The target is 6-phosphogluconolactonase from Endopterygota.

Target sequence: MTTIVVNDEQELVTKLASKIEKIANDAIENRGKFYVGFSAEEAAKDYTEKLTKAFGSEDFVFDLLLLGMGPDGHTCSLFPGHPLLDETKLKVAPITDSPKFPPERITLTFPTINKARNCLFAICGSSKADMIKRILKDNDDSVPARRVKPHSGSLYWVLDQHSAKNL

Starting minibinder sequence: KRGRVEAEFYNMFAVVKSKKAIPKLRRFLVSALKIQLKGDDGDDDDLEELMELLKAMKKDKDIDVDIDEQ

This is the structural model for those sequences.
């Protein structure tokens, strides 16, 4: 796990752009293509079909997942206390009782997220600072975003000074 | 749809098939991240830039993009 703390949003964006470019070049150089995902909130069946077509198989290994985090620690549509946190089979799953509107969404599951070659959290703002402390300093494994632990991939947390203030 | 979590930009994935297309994807992802990070403080210029970059990516034969916008 790598934590990168920058001074402001502009520096965060600059650092992210550089990291994204490096990961993309490595992926194309080594595997011929760069597969990037960016939040999944559609009916699970349709999204699974689109992913299978794009990957050419049902084995979805993303080169990069750009992940956000809510103040409650959710990532994708994997919310604290939700049974989907324990999903071990589905690669993409529907959720019908999301606490955020709209209540019906799809989400990548931890099996898919943790197969990614690179997971990157980009977090700004003081409203995230308490949760960032819970994840990175207090090691609170109840937080969904902390459960992103790529099996053989890299994990990056890129924070501004405000989101990192309680570290 | 707009909001802090919605700035993660729904149901998107992309496949880049050539290194020459990476700068275009990078500019799009950077633009999308700026909107996500600003939340409600974003403005119409940021959204317009994002939509122009999305159109450019959809036209690029070296990028396959799937984005559902709400």
């Amino acid at each position: 796990m790598t934590t990168i703390v920058v001074n402001d949003e502009q520096e965060l964006v600059t650092k992210l752009a550089s990291k994204i470019e490096k990961i993309a070049n490595d992926a194309i150089e080594n595997r011929g293509k760069f597969y990037v995902g960016f939040s999944a909130e559609e009916a699970a069946k349709d999204y699974t079909e689109k992913l299978t077509k794009a990957f050419g198989s049902e084995d979805f290994v993303f080169d990069l997942l750009l992940l956000g985090m809510g103040p409650d620690g959710h990532t994708c549509s994997l919310f604290p206390g939700h049974p989907l946190l324990d999903e071990t089979k589905l690669k993409v799953a529907p959720i019908t009782d999301s606490p955020k509107f709209p209540p019906e969404r799809i989400t990548l599951t931890f099996p898919t997220i943790n197969k990614a070659r690179n997971c990157l959290f980009a977090i700004c703002g003081s409203s995230k600072a308490d949760m960032i402390k819970r994840i990175l300093k207090d090691n609170d494994d109840s937080v969904p975003a902390r459960r992103v632990k790529p099996h053989s991939g890299s994990l990056y947390w890129v924070l501004d000074q405000h989101s990192a203030k309680n570290l | 749809k707009r909001g802090r979590v919605e700035a993660e930009f729904y149901n998107m994935f992309a496949v880049v098939k050539s290194k020459k297309a990476i700068p275009k994807l990078r500019r799009f992802l950077v633009s999308a991240l700026k909107i996500q990070l600003k939340g409600d403080d974003g403005d119409d210029d940021d959204l317009e830039e994002l939509m122009e970059l999305l159109k450019a990516m959809k036209k690029d034969k070296d990028i396959d993009v799937d984005i559902d916008e709400q």

All structures here are computed, and every statement about binding derives from those models rather than from measurement.

If p.Phe9Gln + p.Ile22Leu is introduced into the starting binder, the predicted verdict is little change. Neither the start nor the variant can be placed on the target with confidence, so no contacts can be assigned to the loop glutamine or the helical leucine. The start remains the running best.

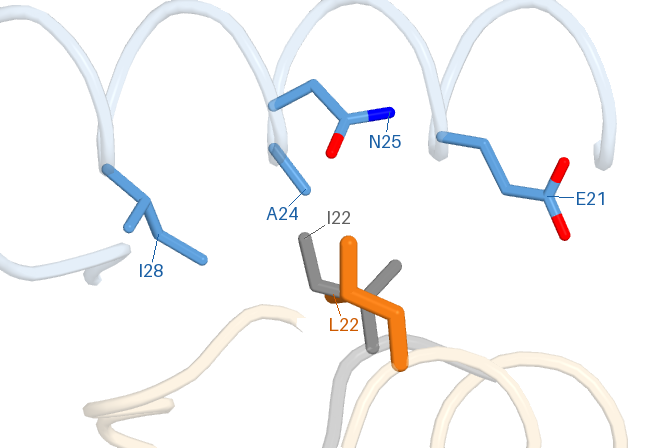
Close-up of p.Ile22Leu near target Glu21, Ala24, Asn25 and Ile28, with the old side chain gray, the new one orange and target residues blue, as throughout. In every panel, a dashed line is a polar contact in that particular model; the description keeps to bonds found in a majority of the models.

The substitution p.Leu29Met leaves predicted affinity about as it is. The methionine, in the binder's first helix, is modelled against target Ile20, Val36 and Leu66. That greasy patch suits it chemically, but the fit brings no clear advantage, and it is not kept.

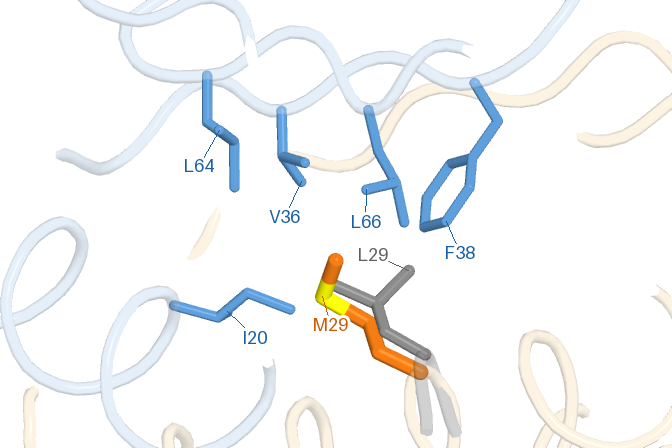
Close-up of p.Leu29Met with target Ile20, Val36, Phe38 and Leu66.

As a variant of the running best, p.Met12Asn + p.Phe13Tyr is expected to bind about equally well. Both substitutions make the binder's first strand more polar, but its placement stays uncertain and no contacts can be read. Neither is retained.

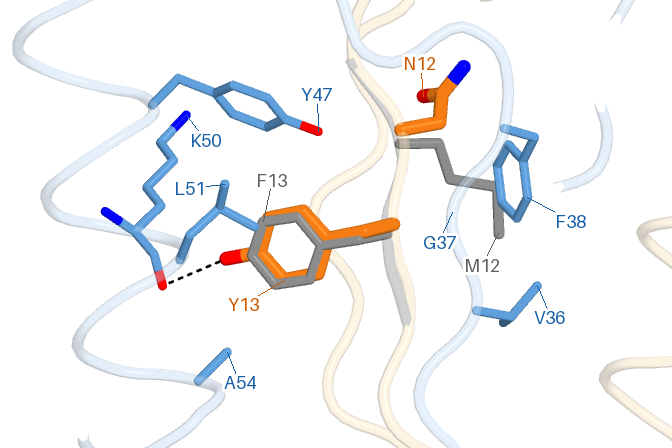
Close-up of p.Met12Asn + p.Phe13Tyr with target Phe38, Tyr47, Lys50 and Leu51.

With p.Lys19Asp + p.Leu25Phe, the forecast is again essentially no change. In the binder's first helix, Asp19 now lies against target Ile28, and Phe25 against target Phe34, Val36 and Phe38. Although an aromatic ring is a plausible partner for these nonpolar residues, the start still stands.

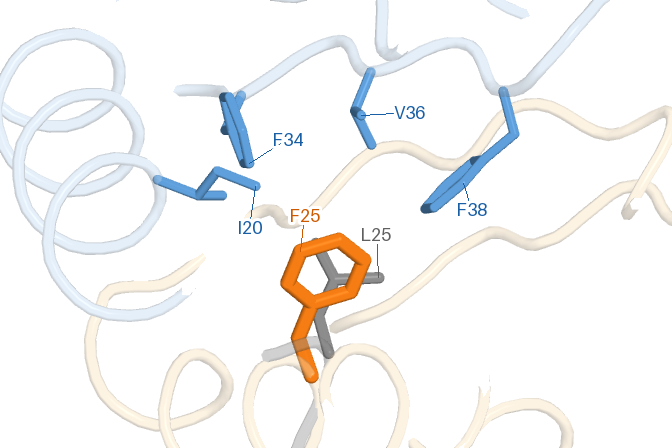
Close-up of p.Leu25Phe with target Ile20, Phe34, Val36 and Phe38.

The pair p.Val5Phe + p.Asn11Gln leaves modelled affinity much the same. Enlarging these binder loop residues does not settle how the two proteins meet, and both substitutions are dropped.

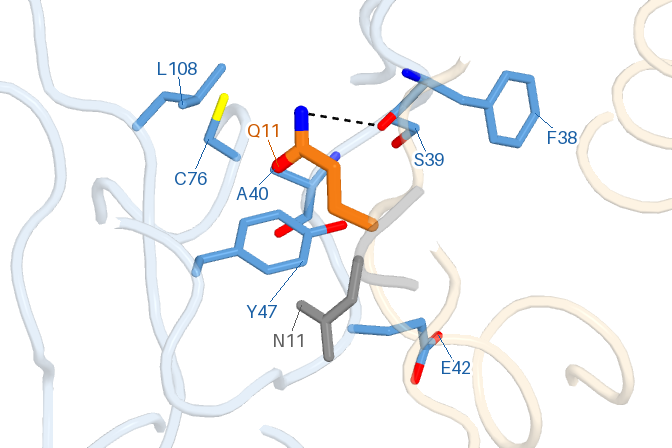
Close-up of p.Asn11Gln with target Phe38, Ser39, Glu42 and Tyr47.

The variant p.Asn11Ala + p.Gln36Arg is predicted to be a stronger binder than the running best. Where the placement was uncertain, binder Ala11 now sits against target Glu42, and Arg36, in the first helix, rests on target Phe38. A small residue may let the loop approach closely, while arginine's long side chain can lie along an aromatic ring, but their contributions cannot be separated. This becomes the running best.

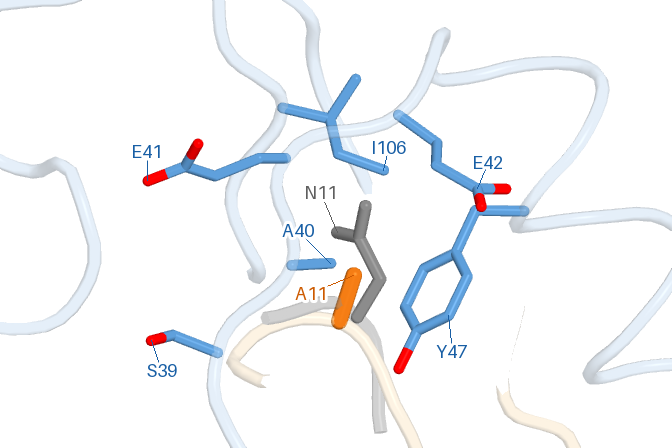
Close-up of p.Asn11Ala with target Ser39, Ala40, Glu42 and Tyr47.

If p.Glu8Gly is introduced, predicted binding hardly moves. Binder Glu8 lies near the like charge of target Glu41, whereas glycine makes no lasting contact. Any repulsion from this loop is presumably of little consequence, and the glutamate stays.

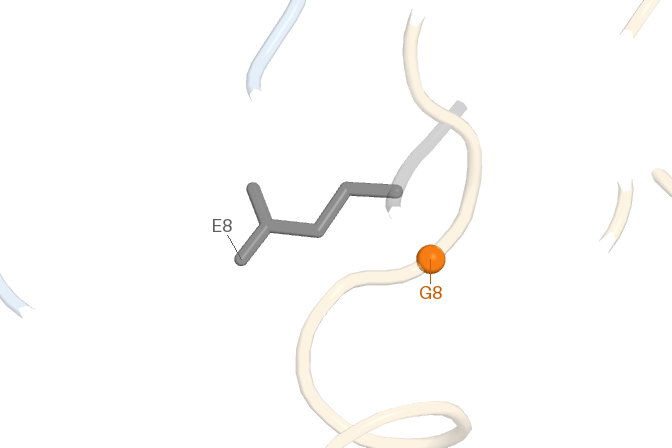
Close-up of p.Glu8Gly, with the old binder laid onto the new pose and no target residue near enough to draw.

The pair p.Phe9His + p.Met12Val improves predicted affinity. Binder Phe9 only grazes target Phe38, and histidine has no persistent partner. Val12 gives up methionine's side-chain contact with Phe38 but preserves the hydrogen bond between their backbones, while binder Leu25 gains contact with target Val36. Valine favors strand geometry and may steady the backbone pairing, though its effect is not isolated. Both substitutions are carried forward.

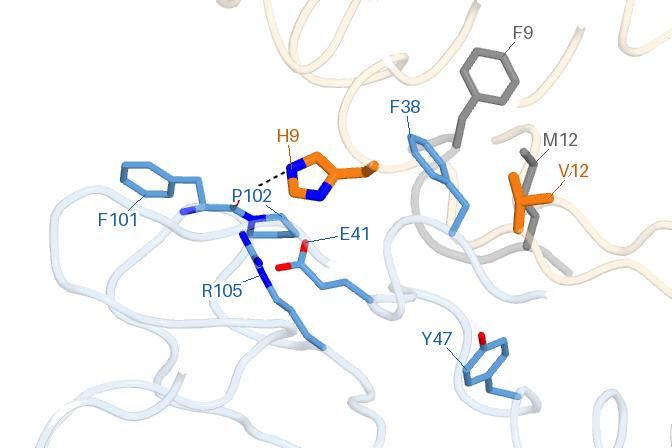
Close-up of p.Phe9His + p.Met12Val with target Phe38, Glu41, Tyr47 and Phe101.

As a variant of the running best, p.Leu29Arg is expected to be a far weaker binder. Leu29 nestles among target Ile20, Phe38 and Leu66, and with arginine the complex can no longer be modelled reliably. The likely cause is the cost of burying a large, charged group among hydrophobic side chains. Leucine is retained.

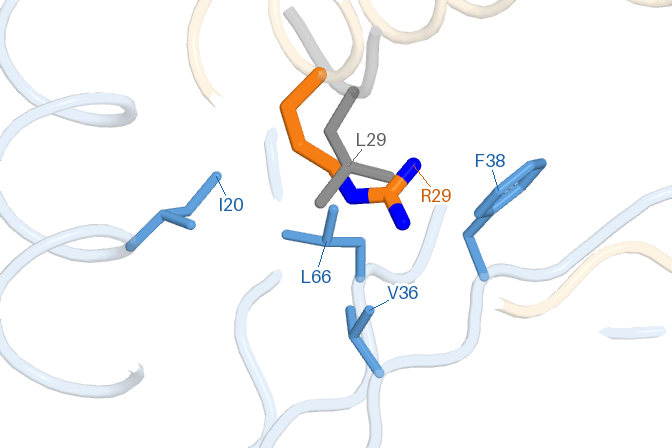
Close-up of p.Leu29Arg with target Ile20, Val36, Phe38 and Leu66.

When p.Arg26Lys + p.Asp66Tyr is introduced, the computed verdict is improvement. Binder Lys26 preserves arginine's contact with target Ala17 and its salt bridge to Glu21. In the binder's second strand, Tyr66 forfeits aspartate's salt bridge to target Lys50 but lies against both Lys50 and Ala54. Elsewhere, binder Phe13 reaches target Phe62, Lys17 reaches target Lys33, and Ile67 forms a backbone hydrogen bond to Lys50, although Leu29 loses target Phe38. Broader coverage may outweigh the lost charge pair, and the two substitutions enter the running best together.

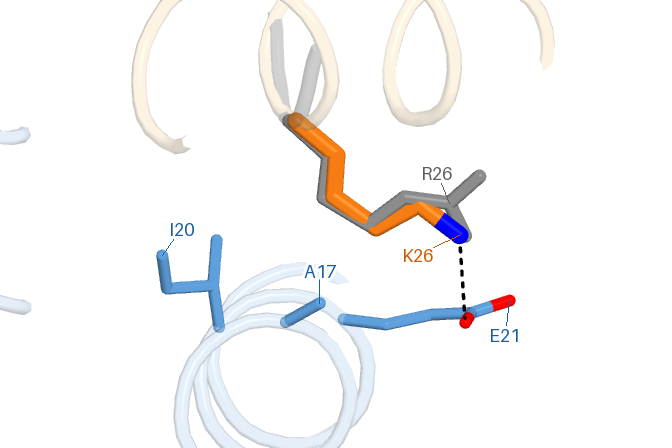
Close-up of p.Arg26Lys with target Ala17, Ile20 and Glu21.

The pair p.Leu25Lys + p.Leu37Ala sharply weakens predicted affinity. In the binder's first helix, Leu25 covers target Phe34 and Val36, and Leu37 meets target Glu9, Ile123 and Cys124. The variant has no dependable placement. Either a charge on the hydrophobic patch or the shortened side chain at 37 could be responsible, and both are discarded.

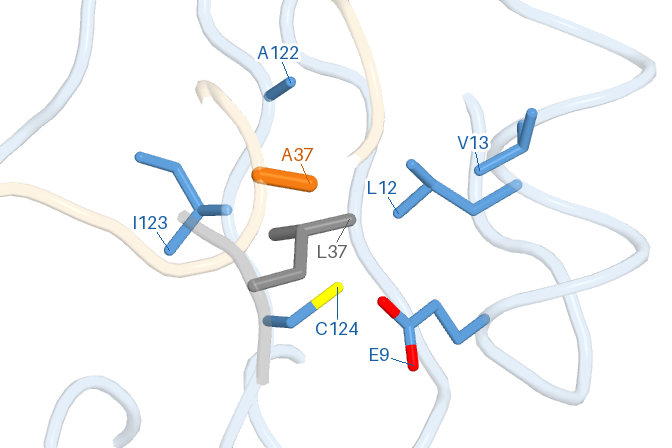
Close-up of p.Leu37Ala with target Glu9, Leu12, Ile123 and Cys124.

The variant p.Ala11Asn + p.Phe13His is modelled as a much weaker binder. Binder Phe13 fills a site formed by target Tyr47, Lys50, Leu51, Ala54 and Phe62. Histidine keeps Tyr47 and Phe62 and adds Gly37, but loses the rest. Binder residue 11 moves from target Ala40 and Glu42 to Tyr47, and Leu37 loses target Ile123. Both new residues hydrogen bond to Tyr47, which apparently cannot make up for the lost nonpolar contact. The running best is unchanged.

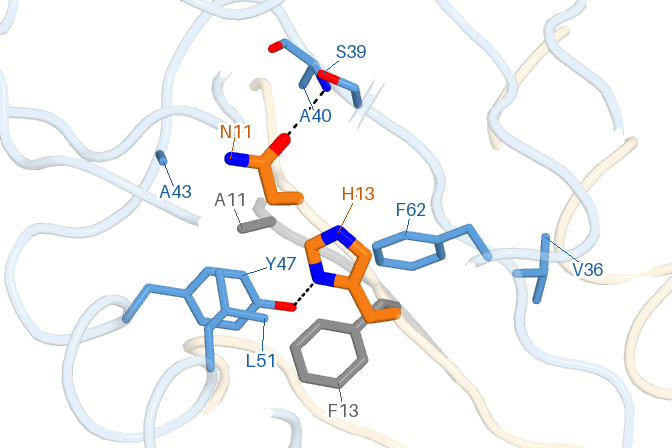
Close-up of p.Ala11Asn + p.Phe13His with target Ala40, Tyr47, Leu51 and Phe62.

If p.Leu33Thr is introduced, binding is predicted to improve. Binder Leu33 touches target Leu16 and Ala122, and threonine keeps only Leu16. However, binder Lys26 gains target Ile20, and Asp68 gains target Ala44. The smaller side chain may allow the helix to seat better, although the local contacts alone do not explain the gain. Thr33 is carried forward.

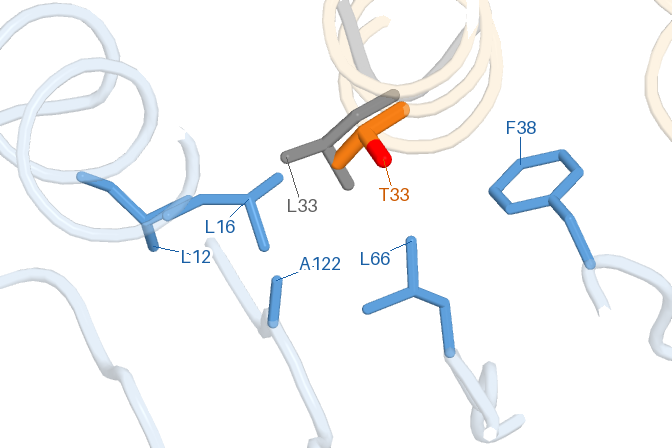
Close-up of p.Leu33Thr with target Leu12, Leu16, Leu66 and Ala122.

The pair p.Ile22Glu + p.Leu37Lys greatly reduces expected affinity. Binder Ile22 lies along a target helix at Glu21, Ala24, Asn25 and Ile28. With charges replacing both it and Leu37, the model no longer settles on a binding arrangement. Glutamate may be repelled by target Glu21, and lysine may substitute poorly for leucine beside target Ile123 and Cys124. Neither is kept.

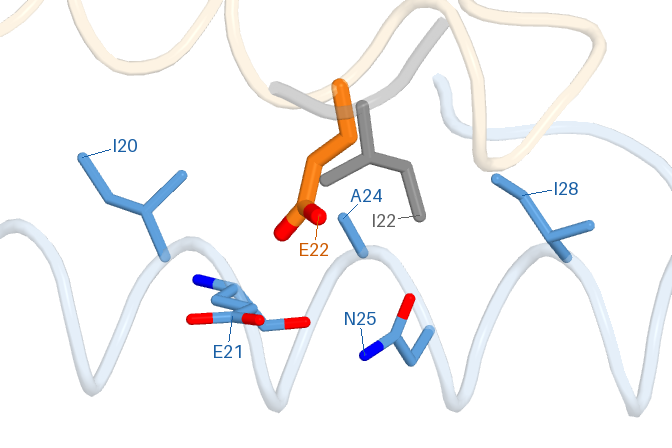
Close-up of p.Ile22Glu with target Glu21, Ala24, Asn25 and Ile28.

As a variant of the running best, p.Arg36Phe + p.Gln70Ser is predicted to bind far more weakly. Binder Arg36 contacts target Phe38 and Gly68, whereas phenylalanine meets only Ser39. At the binder's terminus, serine loses glutamine's marginal contact with target Ala43. Losing arginine's reach and polar tip seems the likelier cause, though this is not isolated. The pair is rejected.

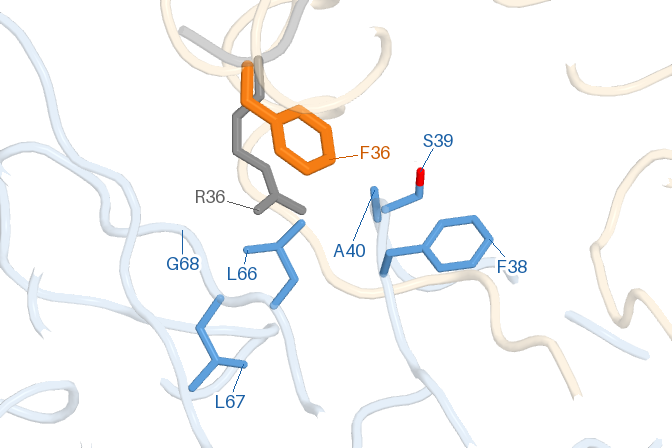
Close-up of p.Arg36Phe with target Phe38, Ser39 and Gly68.

With p.Leu29Asn + p.Thr33Leu, the predicted verdict is severe impairment. Binder Asn29 stays against target Ile20 and Leu66 but loses Val36, while Leu33 regains target Ala122. Binder Phe13 also loses target Lys50, and Leu37 loses target Ile123. An amide in a hydrophobic site is probably costly, but the variant also undoes a favorable substitution at 33, so both may contribute. The running best stands.

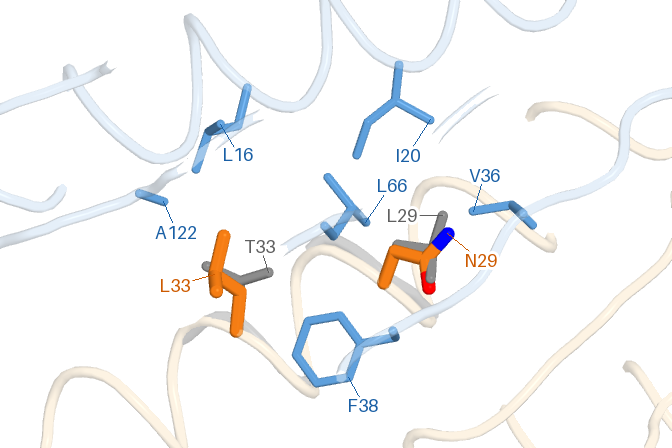
Close-up of p.Leu29Asn + p.Thr33Leu with target Leu16, Ile20, Val36, Leu66 and Ala122.

The pair p.Ile22Thr + p.Arg36Val markedly weakens modelled affinity. Binder Ile22's contacts along the target helix and Arg36's with target Phe38 and Gly68 give way to an uncertain placement. Both replacements are smaller and branch close to the backbone, so lost contact or a less stable binder helix could be at work. Neither is adopted.

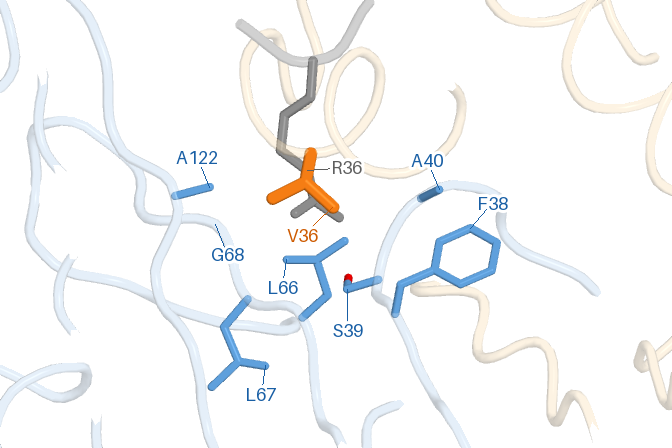
Close-up of p.Arg36Val with target Phe38, Ser39, Gly68 and Ala122.

The variant p.Leu29Val + p.Lys34His + p.Ile67Glu is expected to be a stronger binder. Binder Val29 remains in the hydrophobic site, keeping target Ile20 and Leu66 and exchanging Val36 for Phe38. His34 trades lysine's contact with target Val13 for a hydrogen bond to Glu9. Glu67 makes a backbone hydrogen bond to target Lys50, which isoleucine only brushes in the running best. Binder Val12 adds backbone pairing with target Ser39 and contact with Tyr47, and Ala11 reaches target Phe38. Binder Ala32 and Arg36 lose Phe38, and Arg36 also loses Gly68. The extended strand pairing may account for the gain, but no single substitution can be credited. All three are carried forward.

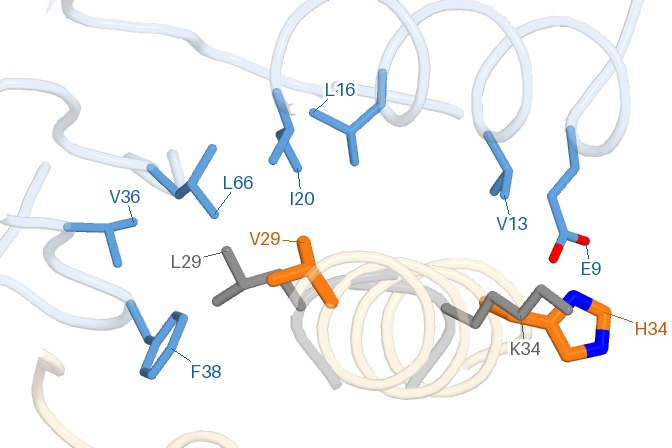
Close-up of p.Leu29Val + p.Lys34His with target Glu9, Val13, Ile20, Phe38 and Leu66.

If p.Ala14Leu + p.Leu37Asn is introduced, binding is predicted to suffer greatly. Binder Leu14 keeps the backbone hydrogen bond to target Val36, but its side chain contacts Val36 instead of Phe38. Asn37 retains target Cys124 and loses Glu9. Binder Val12 loses target Ser39 and Tyr47, and Ala11 shifts from target Phe38 to Glu41. New contacts from binder His9 to target Lys100 and from Leu25 to target Ile20 do not compensate. Bulk at 14 may disturb the strand, or polarity at 37 may loosen the helix's hold. Both are dropped.

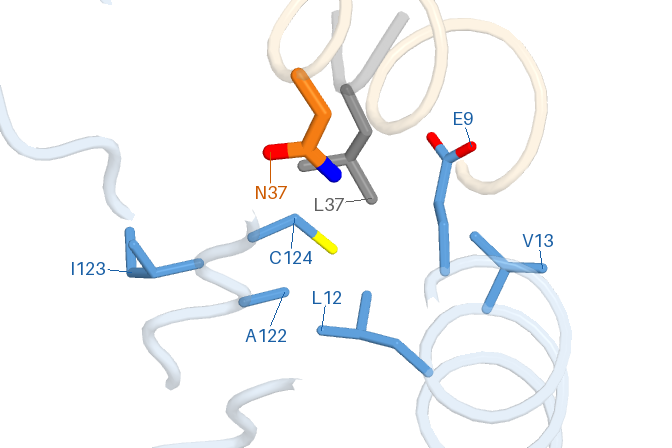
Close-up of p.Leu37Asn with target Glu9, Leu12, Ile123 and Cys124.

The overall best design carries p.Phe9His + p.Asn11Ala + p.Met12Val + p.Arg26Lys + p.Leu29Val + p.Leu33Thr + p.Lys34His + p.Gln36Arg + p.Asp66Tyr + p.Ile67Glu. It has a confidently modelled interface and is predicted to bind far better than the start.

Final sequence: KRGRVEAEHYAVFAVVKSKKAIPKLKRFVVSATHIRLKGDDGDDDDLEELMELLKAMKKDKDIDVYEDEQ

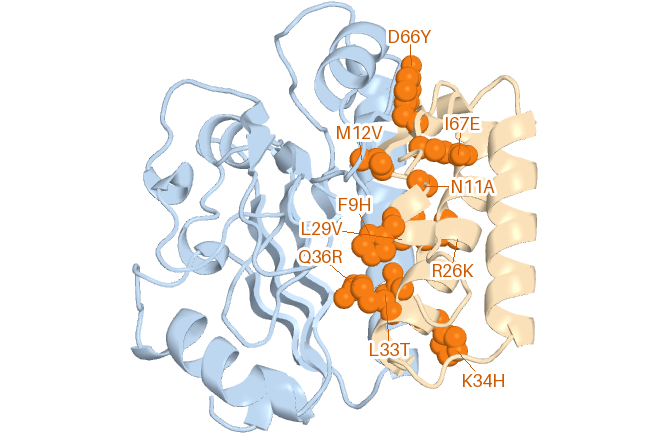
The final complex, with the target pale blue, the binder pale orange and side chains that differ from the start as orange spheres.

For this target, the predictions favor a strand and a helix acting together. Binder Val12, Ala14 and Val16 pair through their backbones with the target stretch from Phe34 to Ser39, with a small residue at 11 and phenylalanine at 13 filling the site by target Tyr47, Leu51 and Phe62. The helix presents nonpolar side chains at 22, 25 and 29 to the surface spanning target Ile20, Ile28, Phe34, Phe38 and Leu66, with threonine preferred to leucine at 33 and leucine at 37 beside target Cys124. Polar partners line the margins: binder Lys19 with target Glu29, Lys26 with Glu21, His34 with Glu9, and Arg36 with the backbone of Ala122. Binder Tyr66 and Glu67 add a hold on target Lys50.

The clearest thing to avoid is a buried charge at binder position 29. The models also disfavor variants with polar or charged residues at 13, 22, 25 or 29, bulk at 14, or replacements for Arg36 or Leu37, although that evidence comes from paired substitutions and is less certain for any one position.